User: The target is a tetratricopeptide repeat protein from Bacillus licheniformis.

Target sequence: MYHILRAFKIYNNHELYTVRKIQCLFVIAGNYDDLMRHDKALPHLENALELAIEIDNKRLISSAYFNIANCHECMGDIDAAVEYAEKAVEINLKEEYNNLPQSLYYSTQLLFKQKNYERAIEIFLIG

Starting binder sequence: MSEKRLKRKKKRIKRLLKSFDPKEAEEIVDKMKEILDAMEKAGVEVSEEIKEVLKAIKKELKNQ

Modelled complex:
């Protein structure tokens, strides 16, 4: 009994530290984005995504996808930006997260930049 | 439909168009109208409010 409870406590503490590390990586990436160093922001966001997947935290996975999409857009890779933005929409829609409207709006904007008008309108009409 | 709902939809679409220059915004409005018309011809129900708002926005863009 005691060993099971201690193992559960260690597991919960690990997840909490991992969430905090992910949040720090988002802040670090944001600072690089503010400096217009999106190339340096991206590795931190990818690390945050890997950690979020490791702990199966769908909200943090979605946030990482959204932030990665924004980095790719800023670097001019609209195709990659759309790919990650739509991954965020998929999670937010399935989980019914309150940031779904923001992710729909952002994906719609990117799809218009890509000139994928039919998909853009499809996503717009969800909202 | 209330005037309040129309103003809200108009604001949503204008916010979307804000990241595009006026010429790109006009092209996007035209494409939205074109695709929505095609959807109606295929039997898909399309909100008359969206079409009315797009018409109003296009008029505003031409006046700029």
């Amino acid at each position: 009994m005691y060993h099971i409870l201690r193992a559960f406590k260690i597991y919960n503490n690990h997840e909490l530290y991992t969430v905090r590390k992910i949040q720090c990586l988002f802040v670090i990436a944001g600072n690089y984005d503010d400096l217009m160093r999106h190339d340096k922001a991206l590795p931190h966001l990818e690390n945050a995504l890997e950690l979020a997947i490791e702990i199966d935290n769908k909200r943090l996975i979605s946030s990482a996808y959204f932030n990665i999409a924004n980095c790719h857009e800023c670097m001019g890779d609209i195709d990659a930006a759309v790919e990650y933005a739509e991954k965020a929409v998929e999670i937010n829609l399935k989980e019914e997260y309150n940031n779904l409207p923001q992710s729909l709006y952002y994906s719609t904007q990117l799809l218009f930049k890509q000139k994928n008008y039919e998909r853009a309108i499809e996503i717009f009409l969800i909202g | 439909m209330s005037e309040k709902r129309l103003k809200r939809k108009k604001k949503r679409i204008k916010r979307l168009l804000k990241s595009f220059d006026p010429k790109e915004a006009e092209e996007i409005v035209d494409k939205m109208k074109e695709i929505l018309d095609a959807m109606e011809k295929a039997g898909v129900e399309v909100s008359e409010e969206i079409k009315e708002v797009l018409k109003a926005i296009k008029k505003e863009l031409k006046n700029q």

Advisor: Every structure and binding outcome discussed here is computed, not measured.

User: Is the R12Q/R15N/F20I variant worth pursuing for binding?

Advisor: Yes, it is predicted to bind better and becomes the running best. The starting binder has no reliable placement. Now Gln12, in its first helix, rests against the target's Tyr105 and Phe124, Asn15 hydrogen-bonds to Tyr105, and Ile20, in the binder's loop, grazes Phe112. The three substitutions arrive together, so none can take the credit alone.

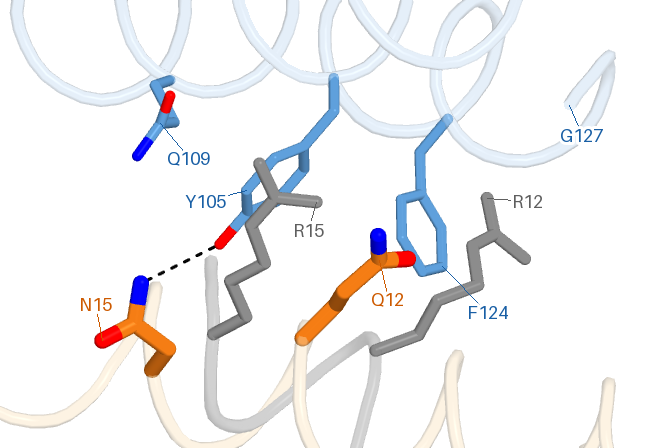
R12Q and R15N near the target's Tyr105 and Phe124, with old side chains gray, new ones orange and target residues blue. The close-ups each come from a single predicted structure, whose polar contacts are dashed; the discussion ignores those that don't recur across predictions.

User: Would K9Y/I28L be a gain or a loss for binding?

Advisor: A large predicted loss. In the running best, Lys9 leans on the target's Phe124 and hydrogen-bonds to the backbone of Phe124 and Gly127, while Ile28, in the binder's second helix, meets Phe112 and Tyr117. The variant cannot be placed reliably, and either substitution could be responsible.

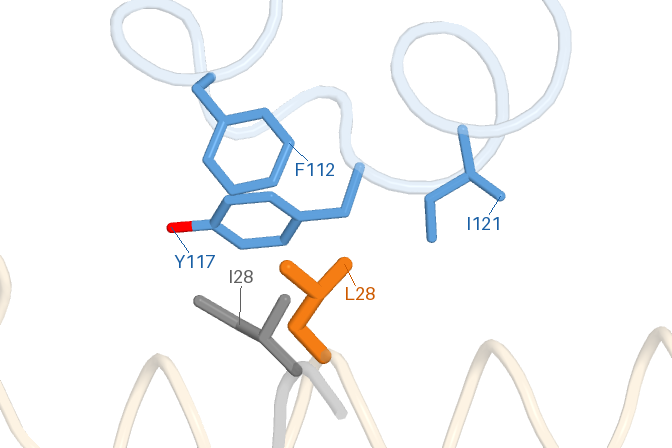
I28L overlaid on the earlier pose, beside the target's Phe112, Tyr117 and Ile121.

User: In your view, does I13L/I28V help or hurt binding?

Advisor: It seemingly helps a great deal in the predictions, and becomes the running best. Leu13 keeps the old contact with the target's Phe124, while Val28 stays on Tyr117 and trades Phe112 for Ile121. The binder's Leu16 gains Phe124 and Ile20 settles against Phe112, though the Asn15 hydrogen bond and some second-helix contacts go. The pair may let the helices sit more snugly on this hydrophobic surface.

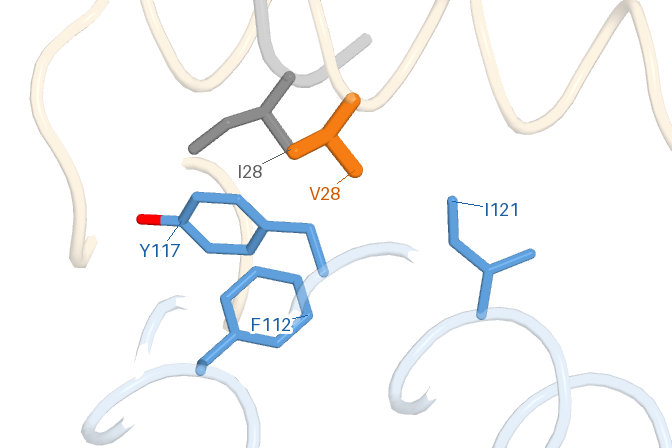
I28V beside the target's Phe112, Tyr117 and Ile121.

User: Is Q12W/K31F worth pursuing?

Advisor: No, predicted binding is far worse. Gln12 lies against the target's Tyr105 and Lys31 against Ile121, but with aromatic rings at both positions no dependable pose emerges. One or both rings may be too bulky to replace these flexible side chains.

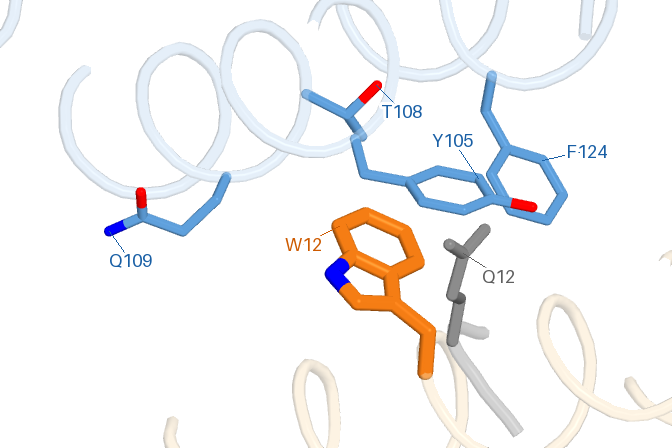
Q12W near the target's Tyr105, Thr108, Gln109 and Phe124.

User: Would E24T be a gain or a loss?

Advisor: A large loss in modelled binding. Glu24, in the binder's second helix, forms a salt bridge with the target's Lys115, and both hydrogen-bonds to Tyr117 and rests against it. Threonine is shorter and uncharged, and this substitution alone leaves the pose uncertain, suggesting that the glutamate is an anchor.

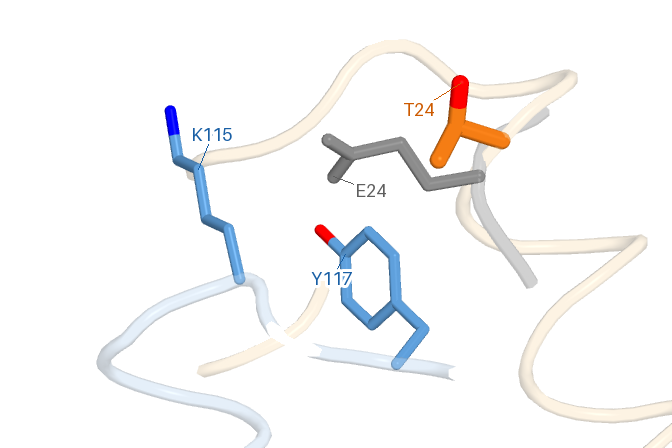
E24T beside the target's Lys115 and Tyr117.

User: How do you expect K9S/N15D/I20R to affect binding?

Advisor: It is expected to weaken it greatly, with no convincing placement left. Serine lacks Lys9's reach toward the target's Phe124 and Gly127, and arginine puts a charge where Ile20 covers Phe112 and Tyr117. Asn15 only brushes Tyr105. Burying a charge against aromatic rings could be costly, but the effects cannot be separated.

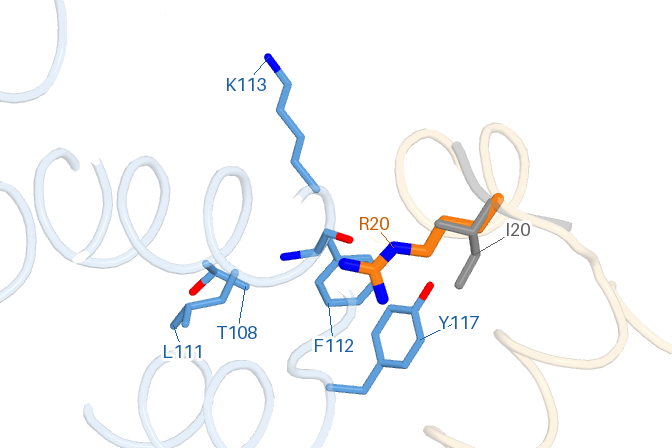
I20R overlaid on the earlier pose, near the target's Phe112, Lys113 and Tyr117.

User: Is the L13M/E24D variant worth pursuing for binding?

Advisor: No, it is predicted to bind far worse. Met13 still touches the target's Phe124, and Asp24 keeps the interactions with Lys115 and Tyr117. However, the binder's Leu16 loses Thr108 and Phe124. Perhaps the shorter acid or the reshaped residue 13 nudges the helices out of their close fit.

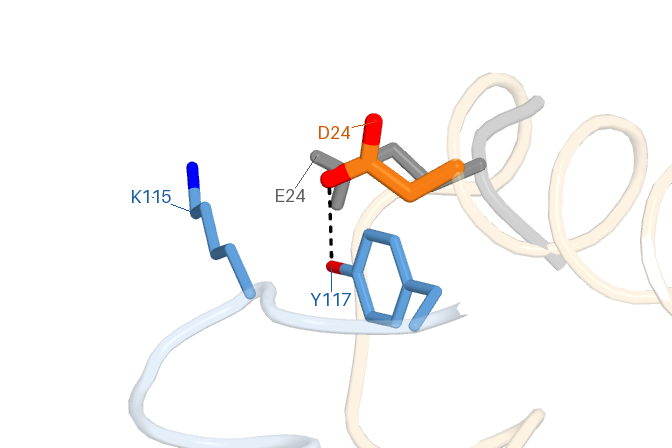
E24D beside the target's Lys115 and Tyr117.

User: Would L16H be a gain or a loss?

Advisor: A large predicted loss. Leu16, in the binder's first helix, nestles among the target's Tyr105, Thr108, Gln109, Phe112 and Phe124. Histidine keeps all but Phe124, and a new contact between the binder's Val28 and Phe112 does not compensate. A flat, polar ring probably fills this site less well than leucine.

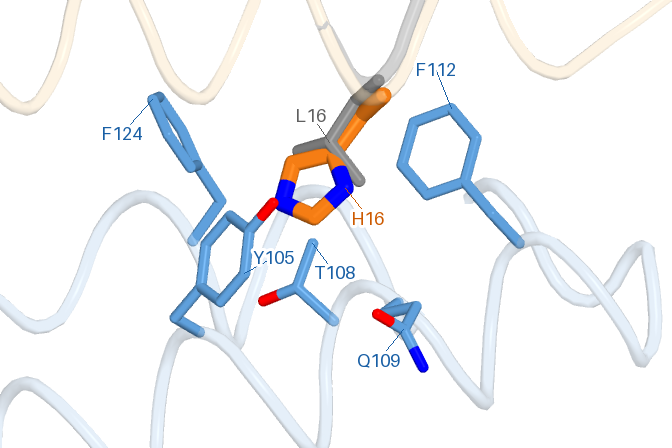
L16H among the target's Tyr105, Thr108, Gln109, Phe112 and Phe124.

User: In your view, does K9Q/L16I/E24L help or hurt?

Advisor: It appears to hurt predicted binding badly, leaving no trustworthy pose. Gln9 removes the charge near the target's Gly127, Ile16 moves the branch point of a closely fitted side chain, and Leu24 cannot form the polar bonds to Lys115 and Tyr117. That last change could suffice, given E24T.

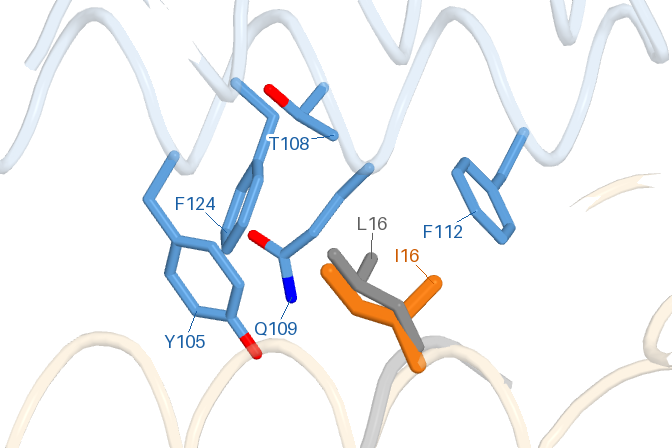
L16I overlaid on the earlier pose, among the target's Tyr105, Thr108, Gln109, Phe112 and Phe124.

User: Is K14R/M39R worth pursuing?

Advisor: Yes, modelled binding improves, making it the running best. Binder residue 14 has no consistent target contact before or after. Met39 skims the target's Leu125, Arg39 skims both Leu125 and Glu122, and the binder's Ile50 now meets Leu125. Attraction to Glu122 might help, but no salt bridge appears and these contacts explain little.

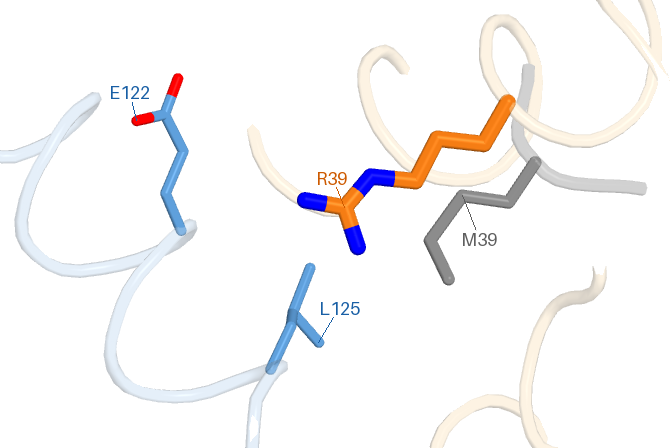
M39R near the target's Glu122 and Leu125.

User: Would K9F be a gain or a loss for binding?

Advisor: A predicted gain, and it is carried forward as the running best. Phe9 gives up lysine's backbone hydrogen bonds and lies against the target's Phe124 and Leu125. The binder's Gln12 also reaches Phe124, while Ile50 leaves Leu125. Covering this nonpolar patch seems worth more than those hydrogen bonds, which water can also supply.

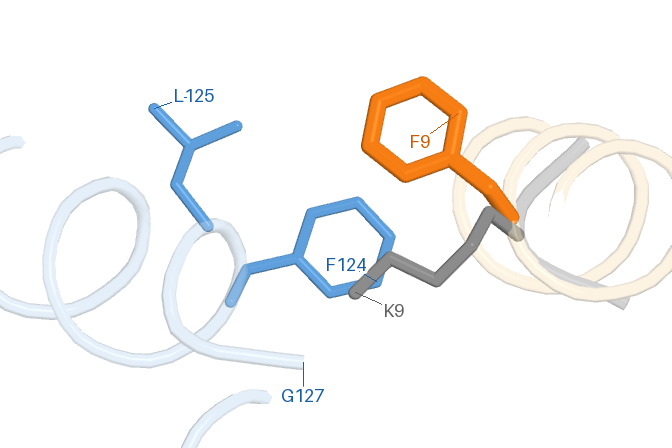
K9F beside the target's Phe124, Leu125 and Gly127.

User: How do you expect F9Y/L16A/S19T to affect binding?

Advisor: It is expected to be far weaker, and the pose moves. Tyr9 keeps the target's Phe124 but loses Leu125, and Ala16 loses Tyr105 and Phe124. Thr19 hydrogen-bonds to Gln109, whereas Ser19 only grazes Phe112, but the Glu24 salt bridge to Lys115 disappears. Shrinking residue 16 plausibly contributes, though it is not isolated.

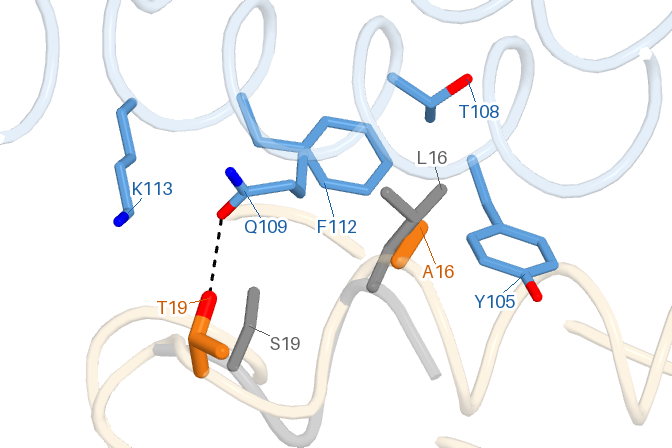
L16A and S19T near the target's Tyr105, Gln109 and Phe112, with the old binder overlaid on the new pose.

User: Is the R8K/L16A variant worth pursuing?

Advisor: No, predicted binding is far worse. The binder shifts: Lys8 meets the target's Tyr105 instead of Arg8's partner Pro101, and Ala16 retains only Phe112. The binder's Met1 and Arg5 take over Phe124 from Gln12 and Leu13. Both Ala16 variants move, suggesting that leucine's bulk holds the first helix in register.

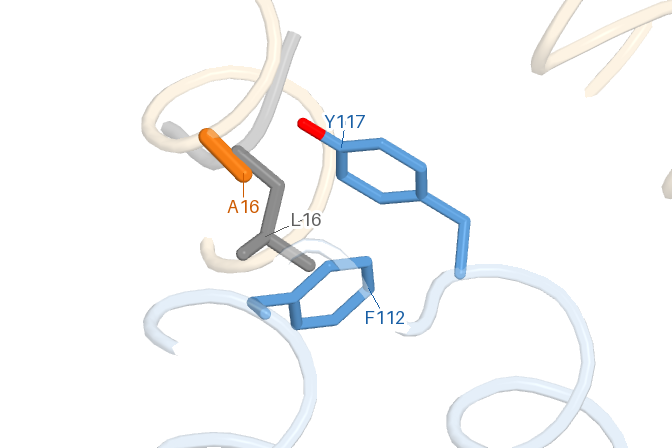
L16A near the target's Phe112 and Tyr117, with the old binder overlaid on the new pose.

User: Would I20V/V28Y/M32L be a gain or a loss?

Advisor: A large computed loss. Val20 keeps the target's Phe112 but loses Tyr117, and Leu32 keeps Ile121 and Leu125 but loses Phe124. Tyr28 adds Phe112 to valine's contacts, yet the binder's Glu24 no longer lies against Tyr117 and Phe9 leaves Leu125. The big ring may prop the surfaces apart, or the shorter side chains may leave gaps.

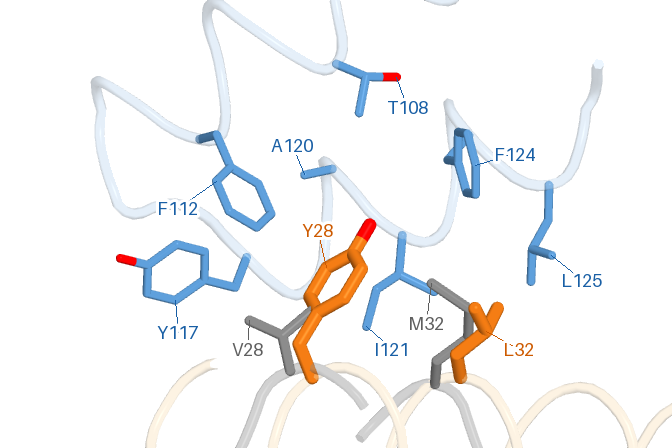
V28Y and M32L near the target's Phe112, Tyr117, Ile121, Phe124 and Leu125.

User: In your view, does R8K/M32F help or hurt?

Advisor: Seemingly neither; predicted binding is about the same, so the running best stands. Lys8 has a weaker touch on the target's Pro101, while Phe32 preserves methionine's contacts with Ile121, Phe124 and Leu125. Nearby gains and losses may cancel. Tolerance of Lys8 here also points toward Ala16 as the trouble in R8K/L16A.

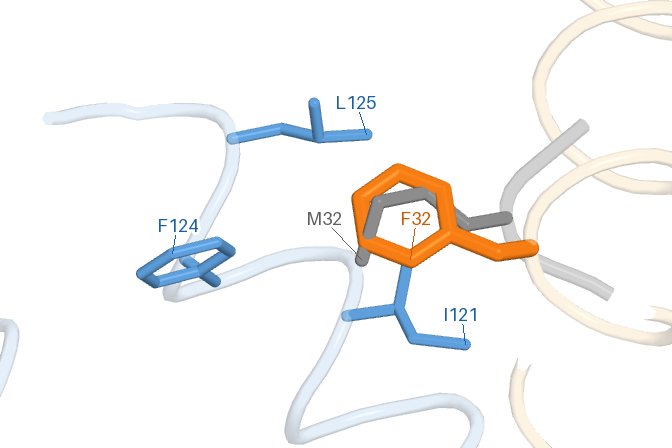
M32F beside the target's Ile121, Phe124 and Leu125.

User: Is R8E/F9K worth pursuing for binding?

Advisor: No, it is predicted to bind worse. Glu8 lets go of the target's Pro101, which the binder's Arg5 picks up. Lys9 restores the backbone hydrogen bonds to Phe124 and Gly127 but loses Leu125, and the binder's Gln12 and Met32 leave Phe124. This agrees with the K9F result, although Glu8 may contribute.

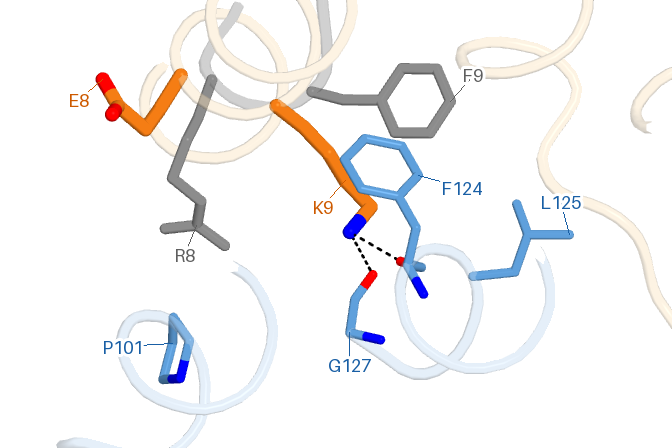
R8E and F9K near the target's Pro101, Phe124, Leu125 and Gly127.

User: Which candidate is best overall?

Advisor: The one carrying K9F/R12Q/I13L/K14R/R15N/F20I/I28V/M39R. It has a confidently modelled interface and is predicted to bind far better than the start.

Its sequence is: MSEKRLKRFKKQLRNLLKSIDPKEAEEVVDKMKEILDAREKAGVEVSEEIKEVLKAIKKELKNQ

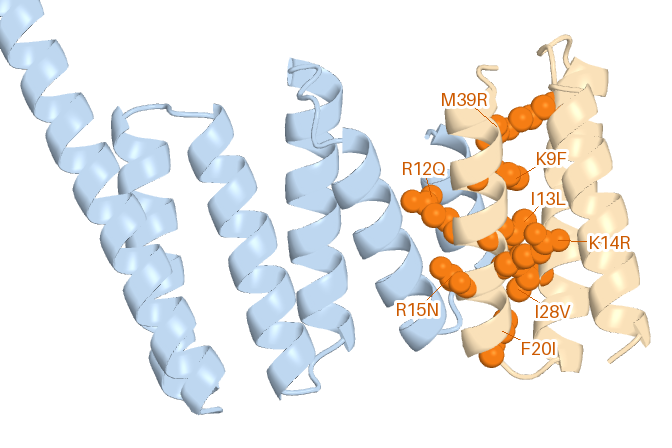
The final complex, with the target pale blue, the binder pale orange and side chains that differ from the start as orange spheres.

User: What does this target want from a binder?

Advisor: The predictions favor close hydrophobic packing from two helices, with an acidic anchor at one edge. On the binder's first helix, Leu16 fills the site between the target's Tyr105, Thr108, Gln109, Phe112 and Phe124. Phe9 covers Phe124 and Leu125, with Leu13 and Gln12 also meeting Phe124. In the binder's loop, Ile20 covers Phe112 and Tyr117.

On the second helix, they favor Glu24 to engage the target's Lys115 and Tyr117, compact Val28 against Tyr117 and Ile121, and methionine or perhaps phenylalanine at 32 to span Ile121, Phe124 and Leu125. The binder's Lys31, Ile35, Leu36 and Arg39 extend the contact along Glu118, Ile121 and Leu125.

The clearest things to avoid are histidine at binder position 16 and threonine at 24, and every other replacement at either position also appears in a much poorer candidate. On evidence from combined substitutions only, the predictions also disfavor bulky rings at 12, 28 or 31, arginine at 20 and tyrosine at 9.